# Swapping antibody side chains against a helix-turn-helix protein

The target is a helix-turn-helix domain-containing protein from Actinomycetes.

Target sequence: MTRSNARRVVIGSMTIEDVMADLGIARSTFYEWRAKNRAPRCRRLPNGKIRVRIADYESWLDSLSEEAA

Starting antibody Fv, with heavy (HC) and light (LC) chains each numbered sequentially: VH: QVQLVQSGAEVKKPGASVKVSCKASGYLIISHDMSWVRQAPGQGIEWMGWIRPTSGKTNYAQKVQGRVTMTTDRSTSTAYMDLRSLRSDDTAVYYCARPPNLRLIELGVKNANDVWGQGTTVTVSS VL: DVVMTQSPLSLPVTLGQPASISCRSSQSLLHSDGNNRLNWFQQRPGQSPRRLIYKASNRLSGVPDRFSGSGSGTDFTLKISRVEAEDVGFYYCMQDLQSPHTFGGGTKVEIK

This is the structural model for those sequences.
Amino acid sequence: MTRSNARRVVIGSMTIEDVMADLGIARSTFYEWRAKNRAPRCRRLPNGKIRVRIADYESWLDSLSEEAA
Amino acid sequence: QVQLVQSGAEVKKPGASVKVSCKASGYLIISHDMSWVRQAPGQGIEWMGWIRPTSGKTNYAQKVQGRVTMTTDRSTSTAYMDLRSLRSDDTAVYYCARPPNLRLIELGVKNANDVWGQGTTVTVSS
Amino acid sequence: DVVMTQSPLSLPVTLGQPASISCRSSQSLLHSDGNNRLNWFQQRPGQSPRRLIYKASNRLSGVPDRFSGSGSGTDFTLKISRVEAEDVGFYYCMQDLQSPHTFGGGTKVEIK
């Protein structure tokens, strides 16, 4: 979370840049994953910006979980 | 840069409790499990357990089951390990560690590797 | 609990020479997915541990290629092909096949 106000975890939304920063991936990697339906679910806001709900990001992370012993 | 920074050293008496904090920066704390281990003076490493922040699921070593609680606070990006009913053999350096996420590594994710806190010395003596 | 036994306990090595550390488990570490749940850690003097190897033979990013892991079932080996001064410290194997995760007793690597 590099931005202080509009991207707070409490609001429940992340920008694509927030996801990229958290994972340490390039934008091209994120869009490649999106094209292959392997990225977290995205939603387009009325102003045209793309967001990832925290709940959808968590679901995506859980889909990548290994059974931890 | 991913970093885990732990709270400072603690001196406690038998029967007390200690709560060690582990502040995560450089990643969202929900993105990885957090493990806790300890190392008694001059000894090897003992696993205490882990927490999965997305669900709050925990898995504790039987030796500390019933005396330990591991939690996370998303708003402060901090993990906690609370150990109660302290005994002299709880004297150790306590570490938080973010284990690697192997599925993310296979996807080419760079921020999925092993990360360790600096350690917190807890001394339990009468 | 799965008991992890390391040998040797102390390993003096000449710089530039190979080093080999053995780890034995009291039961097989082979998971149903075909991978051995065995890890190797390094702890340099005064530092936190760090993981070098996962699933018996896979190096983590940033770990020099002079470190290699091998073995399966109950017998595992960590090799350092050419020991450097920065390799001094303790090395631990650890199983994460089942709870509790358990570590070996450690091997001290030092330069003679």

All structures and binding effects here are predicted by computer rather than measured in a lab.

## HC Ser31→Tyr + LC Ser99→Phe

Problem: With the starting design as the reference, what happens when serines in CDR-H1 and CDR-L3 turn aromatic?

Solution: Predicted affinity falls. HC Tyr31 gives up serine's hydrogen bond to target Asp22 and lies against target Ile54, Tyr57, Glu58 and Leu61, while LC Phe99 meets target Ala68. The antibody shifts, and HC Trp50 loses its hold on the target's tail. The rings may displace more than they add.

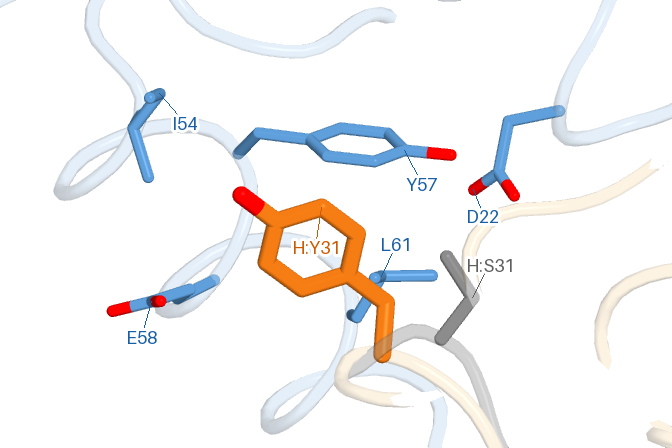
HC Ser31→Tyr near target Asp22, Tyr57 and Leu61, with the old side chain gray, the new one orange and target residues blue. Dashes in these pictures mark polar contacts in a single prediction; the discussion ignores those that don't recur across predictions.

## HC Arg52→Glu + LC His101→Arg

Problem: How does a charge reversal in CDR-H2 fare alongside arginine in CDR-L3?

Solution: Predicted affinity falls sharply, and no reliable complex emerges. In the reference, HC Arg52 and LC His101 hydrogen-bond to the backbone of target Glu66 and Ala69, respectively. Glutamate may be repelled by this acidic tail.

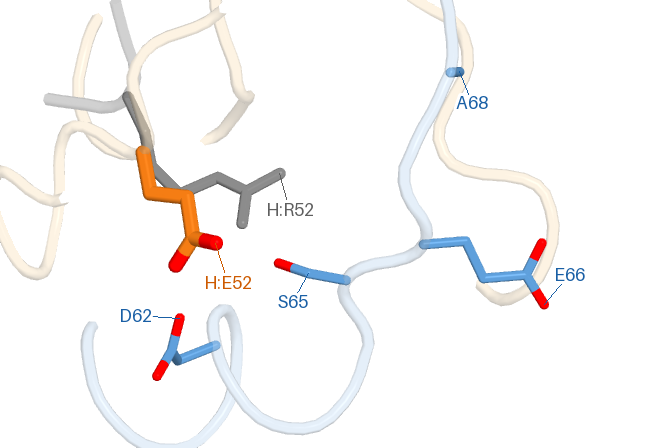
HC Arg52→Glu near target Asp62 and Glu66.

## HC Leu104→Val + HC Leu107→Asp

Problem: What if one CDR-H3 leucine shrinks and another turns acidic?

Solution: The variant suffers a large fall in predicted affinity, with no trustworthy placement. The leucines normally share a hydrophobic patch of target Leu23, Trp33, Trp60 and Leu64. Valine has less reach, and aspartate is costly to bury, so either could be responsible.

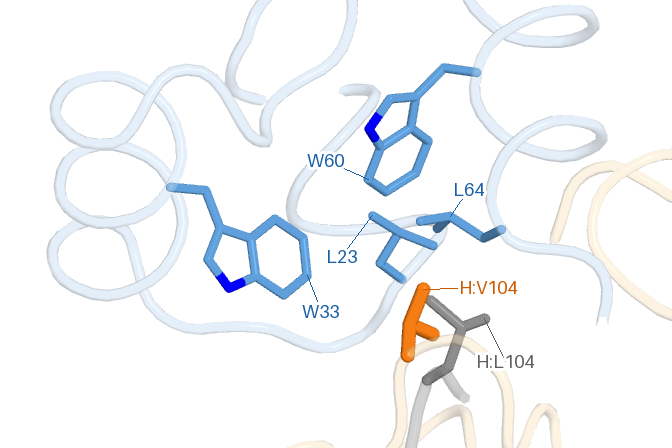
HC Leu104→Val beside target Leu23, Trp60 and Leu64.

## HC Ser31→Thr + LC Leu60→Phe

Problem: What comes of an extra methyl group in CDR-H1 and a ring in CDR-L2?

Solution: Predicted affinity rises, and this variant becomes the reference. HC Thr31 keeps the hydrogen bond to target Asp22 while also nestling against that residue and target Leu61. LC residue 60 makes no lasting target contact before or after, so threonine is the likelier contributor, though it is not tested alone.

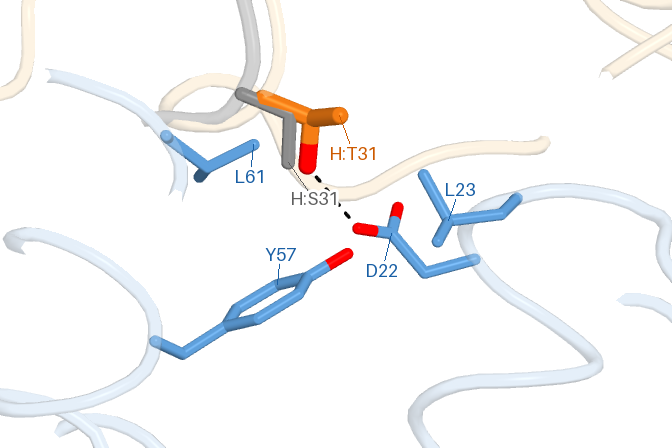
HC Ser31→Thr beside target Asp22 and Leu61.

## HC Leu28→His + HC Thr31→Lys

Problem: How do histidine and lysine fare in CDR-H1?

Solution: Predicted affinity drops steeply. HC His28 retains leucine's contacts with target Met14 and Asp22. HC Lys31 still touches target Leu61, but its hydrogen bond goes to the backbone of target Asp22, with no salt bridge. These modest differences do not explain so large a fall.

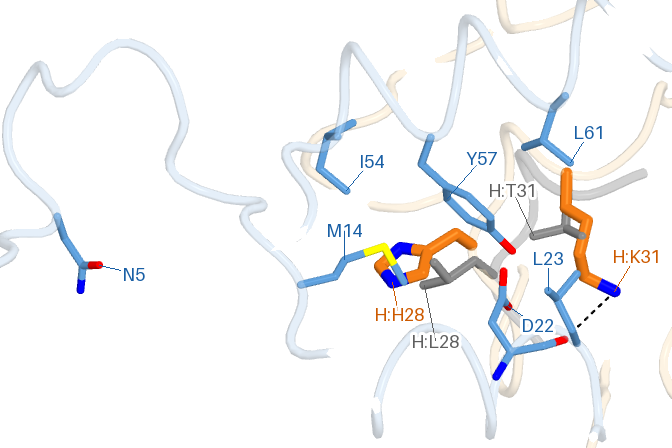
HC Leu28→His + HC Thr31→Lys near target Met14, Asp22 and Leu61.

## HC Tyr27→Arg + HC Thr31→Asn + HC Thr54→Tyr + LC Ser99→Lys

Problem: What follows from changing CDR-H1, CDR-H2 and CDR-L3 together?

Solution: Predicted affinity falls a long way, leaving the pose uncertain. HC Tyr27 and LC Ser99 only graze the target in the reference, whereas HC Thr31 and Thr54 hydrogen-bond to target Asp22 and Asp62, respectively. Replacing those compact hydroxyl side chains is a plausible cause.

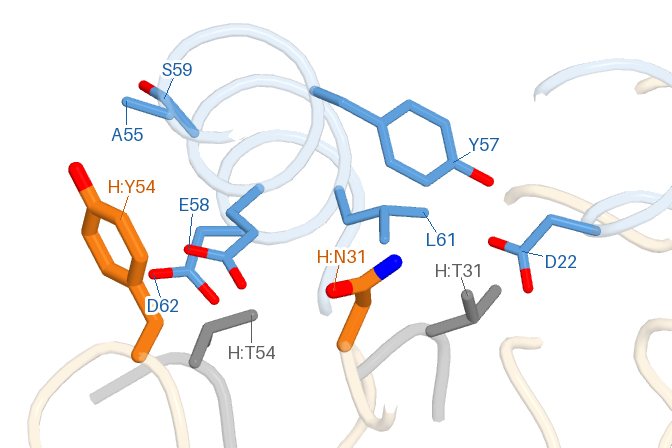
HC Thr31→Asn + HC Thr54→Tyr near target Asp22, Glu58 and Asp62.

## HC Leu28→Phe + HC Thr54→Val + HC Asn59→Met + HC Leu104→Val

Problem: How do hydrophobic swaps across the HC loops fare?

Solution: The result is a steep fall in predicted affinity and no dependable pose. Valine cannot reproduce HC Thr54's hydrogen bond to target Asp62, and methionine is a poor substitute for HC Asn59's bond to the target Ala69 backbone. Both leucines also sit at the interface, so the cause remains unresolved.

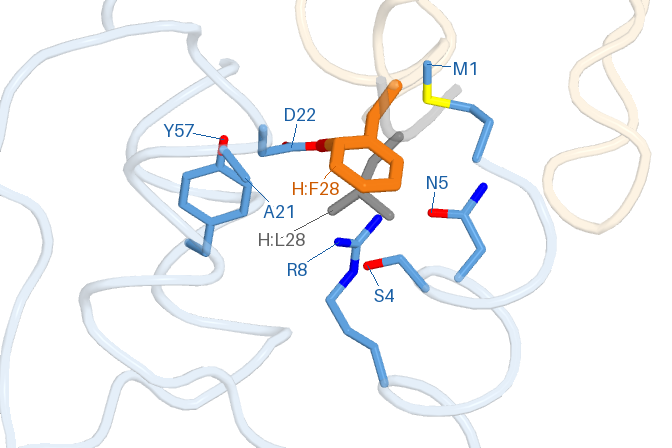
HC Leu28→Phe near target Asp22 and Tyr57.

## HC Ile30→Asn + HC Val109→Phe

Problem: What if CDR-H1 grows more polar and CDR-H3 bulkier?

Solution: Predicted affinity falls markedly. HC Phe109 keeps valine's contacts with target Leu23, Ile25 and Trp33 and reaches Trp60 too. However, HC Asn30 loses isoleucine's packing against target Ile54 and Leu61, and HC Leu28 and Thr31 lose their hydrogen bonds to target Asp22. A loosened CDR-H1 may outweigh the added contact.

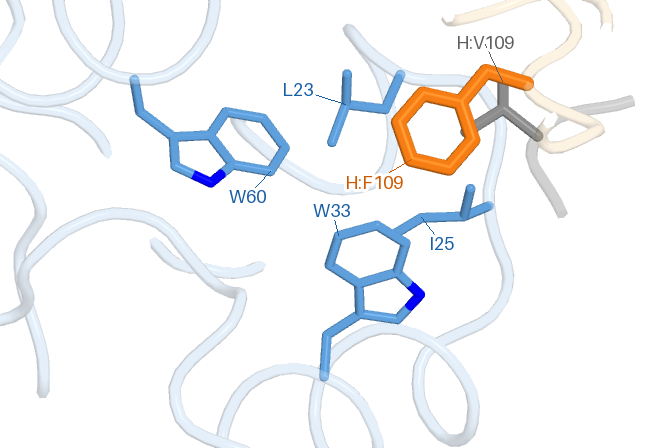
HC Val109→Phe among target Leu23, Ile25, Trp33 and Trp60.

## HC Tyr27→Glu + HC Leu28→Arg

Problem: What do neighboring opposite charges do in CDR-H1?

Solution: Down goes predicted affinity, by a wide margin. HC Arg28 forms a salt bridge with target Asp18 but abandons leucine's contacts with target Met14 and Asp22, and the pose moves. HC Glu27 brings negative charge close to target Asp22, probably adding repulsion.

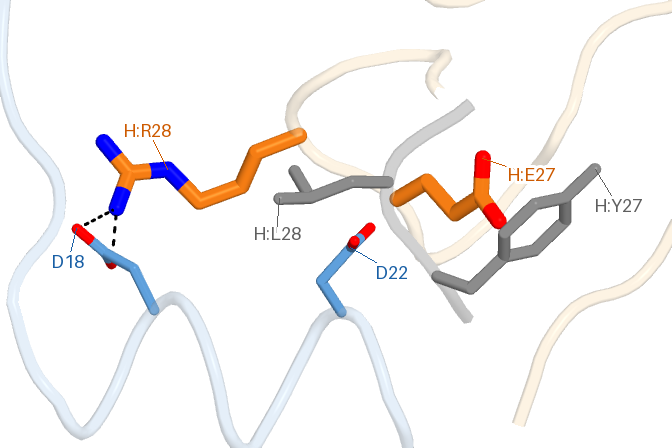
HC Leu28→Arg + HC Tyr27→Glu near target Asp18 and Asp22, with the old binder overlaid on the new pose.

## HC Arg52→Tyr + HC Leu107→Ile

Problem: How does a ring in CDR-H2 pair with leucine's isomer in CDR-H3?

Solution: Predicted affinity plunges, and the antibody cannot be placed reliably. In the reference, HC Arg52 bonds to the target Glu66 backbone, and HC Leu107 rests against target Trp33, Arg38 and Leu64. Losing the positive charge or moving leucine's branch point could each spoil the fit.

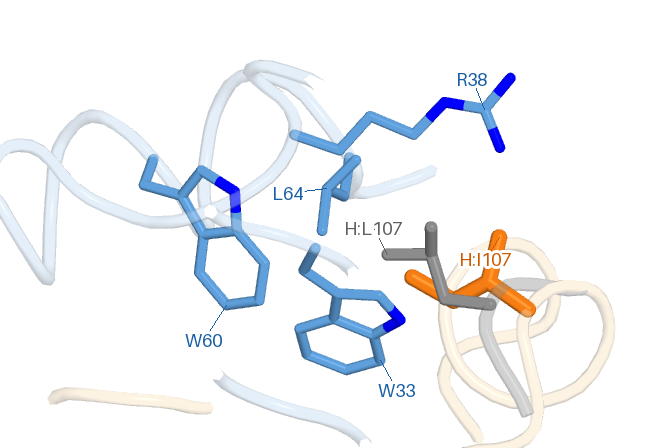
HC Leu107→Ile beside target Trp33, Arg38 and Leu64.

## HC Tyr27→Lys + HC Leu102→Asp + HC Arg103→Lys + HC Asn111→Leu

Problem: What happens when charges are rearranged in CDR-H1 and CDR-H3?

Solution: This variant's predicted affinity falls far below the reference's. HC Lys103 preserves arginine's contact with target Leu64, while HC residues 27 and 111 touch little either way. HC Asp102, replacing a leucine with no stable contact, presses against target Glu66. That like-charge pairing may help explain why the antibody shifts and CDR-H1 loses packing.

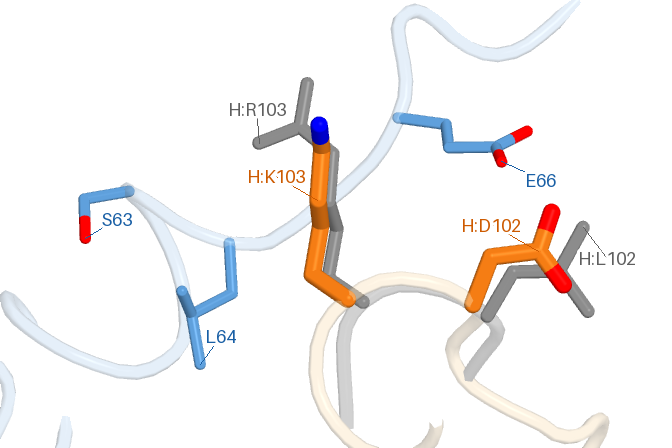
HC Arg103→Lys + HC Leu102→Asp near target Leu64 and Glu66.

## HC Tyr27→Ile + HC Leu107→Glu

Problem: How does isoleucine in CDR-H1 combine with an acid in CDR-H3?

Solution: Predicted affinity falls heavily. HC Ile27, like tyrosine, only brushes target Asp22. HC Glu107 gains a salt bridge with target Arg38 but loses leucine's packing against target Trp33 and Leu64, along with its backbone hydrogen bond to Trp33. The pose changes too, suggesting that the charge pair cannot replace the hydrophobic fit.

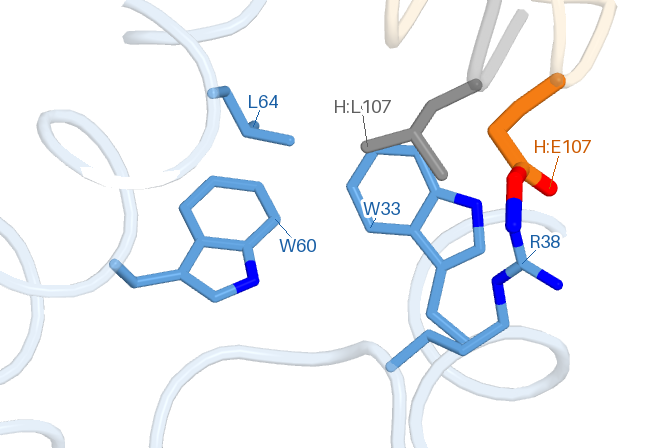
HC Leu107→Glu near target Trp33, Arg38 and Leu64.

## HC Thr54→Asp + HC Leu107→Phe

Problem: What about an acid in CDR-H2 and a ring in CDR-H3?

Solution: A large fall in predicted affinity follows, without a credible pose. HC Thr54 normally touches target Glu58 and bonds to Asp62, both likely to repel aspartate. HC Phe107 stays hydrophobic but may not fit leucine's place beside target Trp33.

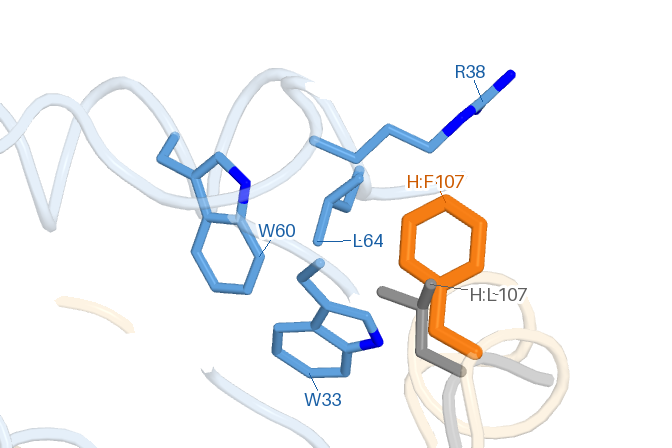
HC Leu107→Phe near target Trp33, Trp60 and Leu64.

## HC Ser55→Lys + HC Lys110→Pro + LC Lys55→Arg + LC Asp96→Thr

Problem: What do swaps across CDR-H2, CDR-H3, CDR-L2 and CDR-L3 achieve?

Solution: Predicted affinity rises, making this the new reference. HC Pro110 settles against target Gly24, where lysine made no lasting contact. HC Lys55 and LC Thr96 now graze target Asp62 and Ala69, respectively, while LC Arg55 loses lysine's faint contact with target Glu66. Proline may stiffen the loop, and removing an acid may suit the target's acidic tail, but no swap is isolated.

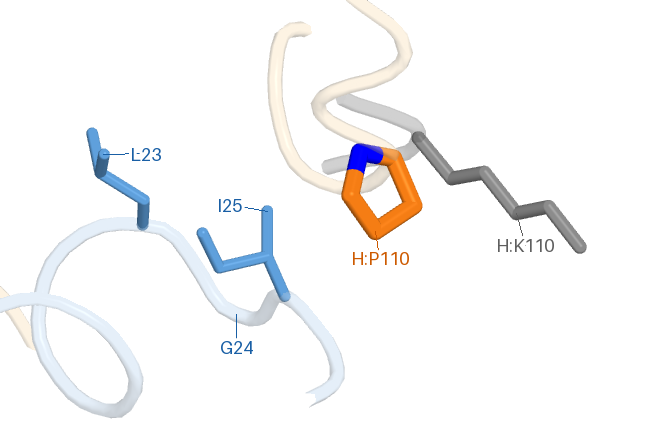
HC Lys110→Pro beside target Leu23, Gly24 and Ile25.

## HC Asn101→Gly + HC Leu107→Thr

Problem: How does CDR-H3 respond to smaller side chains?

Solution: Predicted affinity sinks sharply. HC Gly101 loses asparagine's light contact with target Leu64 and Glu66. HC Thr107 still touches target Trp33 and Leu64 but lacks the backbone hydrogen bond to Trp33, and HC Leu104 loses target Trp60. The loop may sit less snugly.

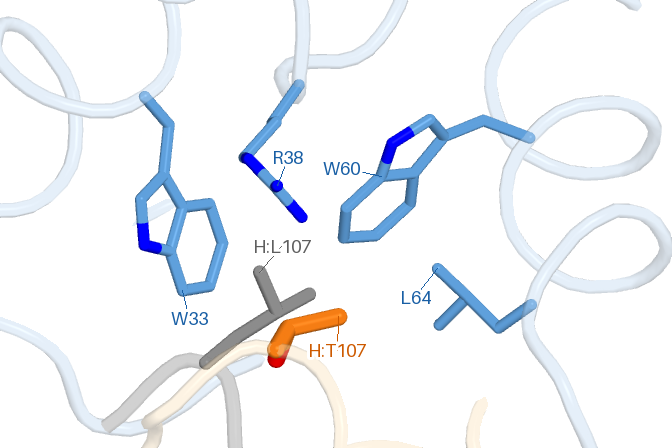
HC Leu107→Thr near target Trp33, Trp60 and Leu64.

## HC Arg103→Asp + HC Leu104→Ile

Problem: What does a charge reversal next to an isomer swap do in CDR-H3?

Solution: Predicted affinity falls severely, with no convincing complex. Both original residues lean on target Leu64, and HC Leu104 also meets target Trp60. Aspartate may be unwelcome near the acidic tail, while isoleucine, like valine earlier, branches close to the backbone and may fit poorly.

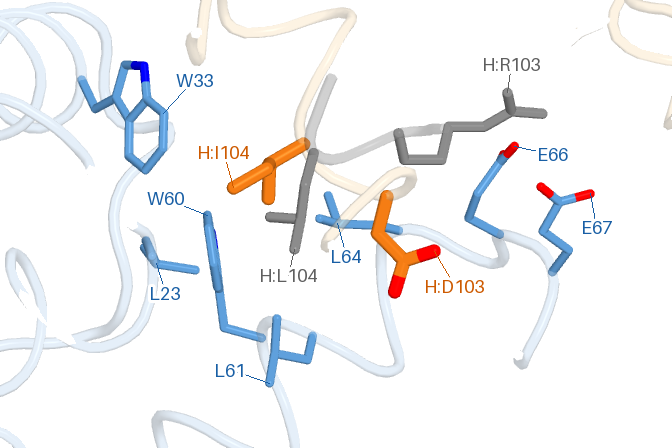
HC Arg103→Asp + HC Leu104→Ile near target Trp60, Leu64 and Glu66.

## HC Trp50→Phe + HC Leu102→His

Problem: How do phenylalanine in CDR-H2 and histidine in CDR-H3 fare?

Solution: Predicted affinity holds about level, and the reference stays. HC Phe50 touches target Ala69 where tryptophan touched Ala68. HC His102 keeps the packing against target Glu66 that leucine makes in this reference, though not its backbone hydrogen bond. The tail seems to tolerate this exchange.

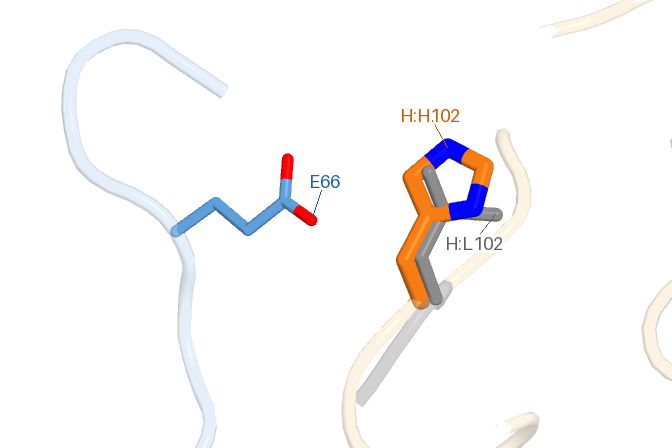
HC Leu102→His beside target Glu66.

## HC His32→Tyr + LC His101→Arg

Problem: What happens when histidines in CDR-H1 and CDR-L3 are replaced?

Solution: Predicted affinity rises, and both swaps are kept. LC Arg101 hydrogen-bonds to the backbone of target Glu67 and Ala69, where histidine only skimmed the tail. HC residue 32 makes no persistent target contact in either form. Arginine is the likelier contributor, which suggests that its earlier partner, HC Arg52→Glu, drove that variant's fall.

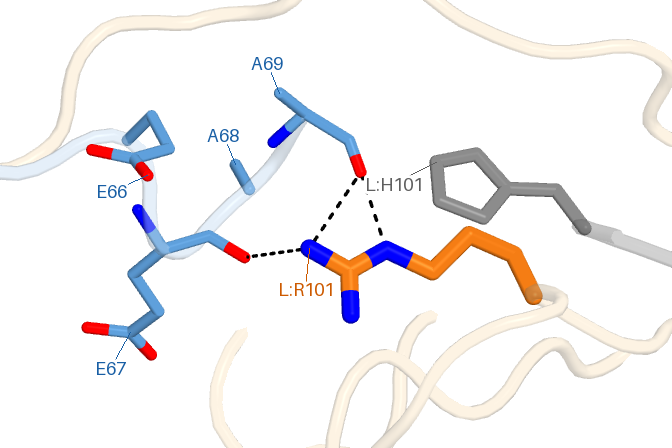
LC His101→Arg beside target Glu67, Ala68 and Ala69.

## The resulting design

That variant is the best overall, with a confidently modelled interface and predicted affinity far above the start. It carries HC Ser31→Thr + His32→Tyr + Ser55→Lys + Lys110→Pro and LC Lys55→Arg + Leu60→Phe + Asp96→Thr + His101→Arg.

Final sequences: VH: QVQLVQSGAEVKKPGASVKVSCKASGYLIITYDMSWVRQAPGQGIEWMGWIRPTKGKTNYAQKVQGRVTMTTDRSTSTAYMDLRSLRSDDTAVYYCARPPNLRLIELGVPNANDVWGQGTTVTVSS VL: DVVMTQSPLSLPVTLGQPASISCRSSQSLLHSDGNNRLNWFQQRPGQSPRRLIYRASNRFSGVPDRFSGSGSGTDFTLKISRVEAEDVGFYYCMQTLQSPRTFGGGTKVEIK

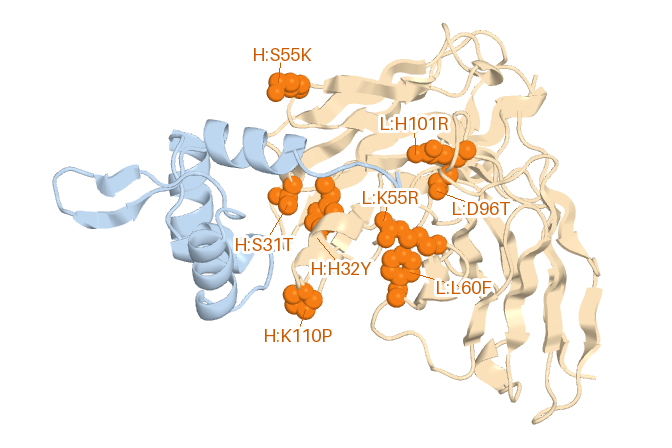
The whole final complex, with the target pale blue, the binder pale orange and side chains that differ from the start as orange spheres.

## What this target wants

Because swaps always come in groups, these preferences are inferences.

At the target's hydrophobic patch around Leu23, Ile25, Trp33, Trp60 and Leu64, the predictions favor aliphatic side chains: HC Leu104, Leu107 and Val109, with Pro110 against target Gly24. Every variant replacing either leucine falls in predicted affinity, even with isoleucine.

Around target Met14, Asp22, Ile54 and Leu61, they favor hydrophobic HC Leu28 and Ile30, plus the compact hydroxyl of HC Thr31. HC Thr54 provides the same chemistry for target Asp62.

Along the target's acidic helix and tail, they favor well-placed positive side chains. In the final model, HC Arg74 pairs with target Glu58, HC Lys55 with target Asp62, and LC Arg37 and Arg55 with target Glu67. HC Arg52 rests against the tail, and LC Arg101 bonds to its backbone.

The predictions argue against new acids near target Asp22, Asp62 or Glu66, bulky replacements for the interface threonines, and trading hydrophobic packing for a salt bridge.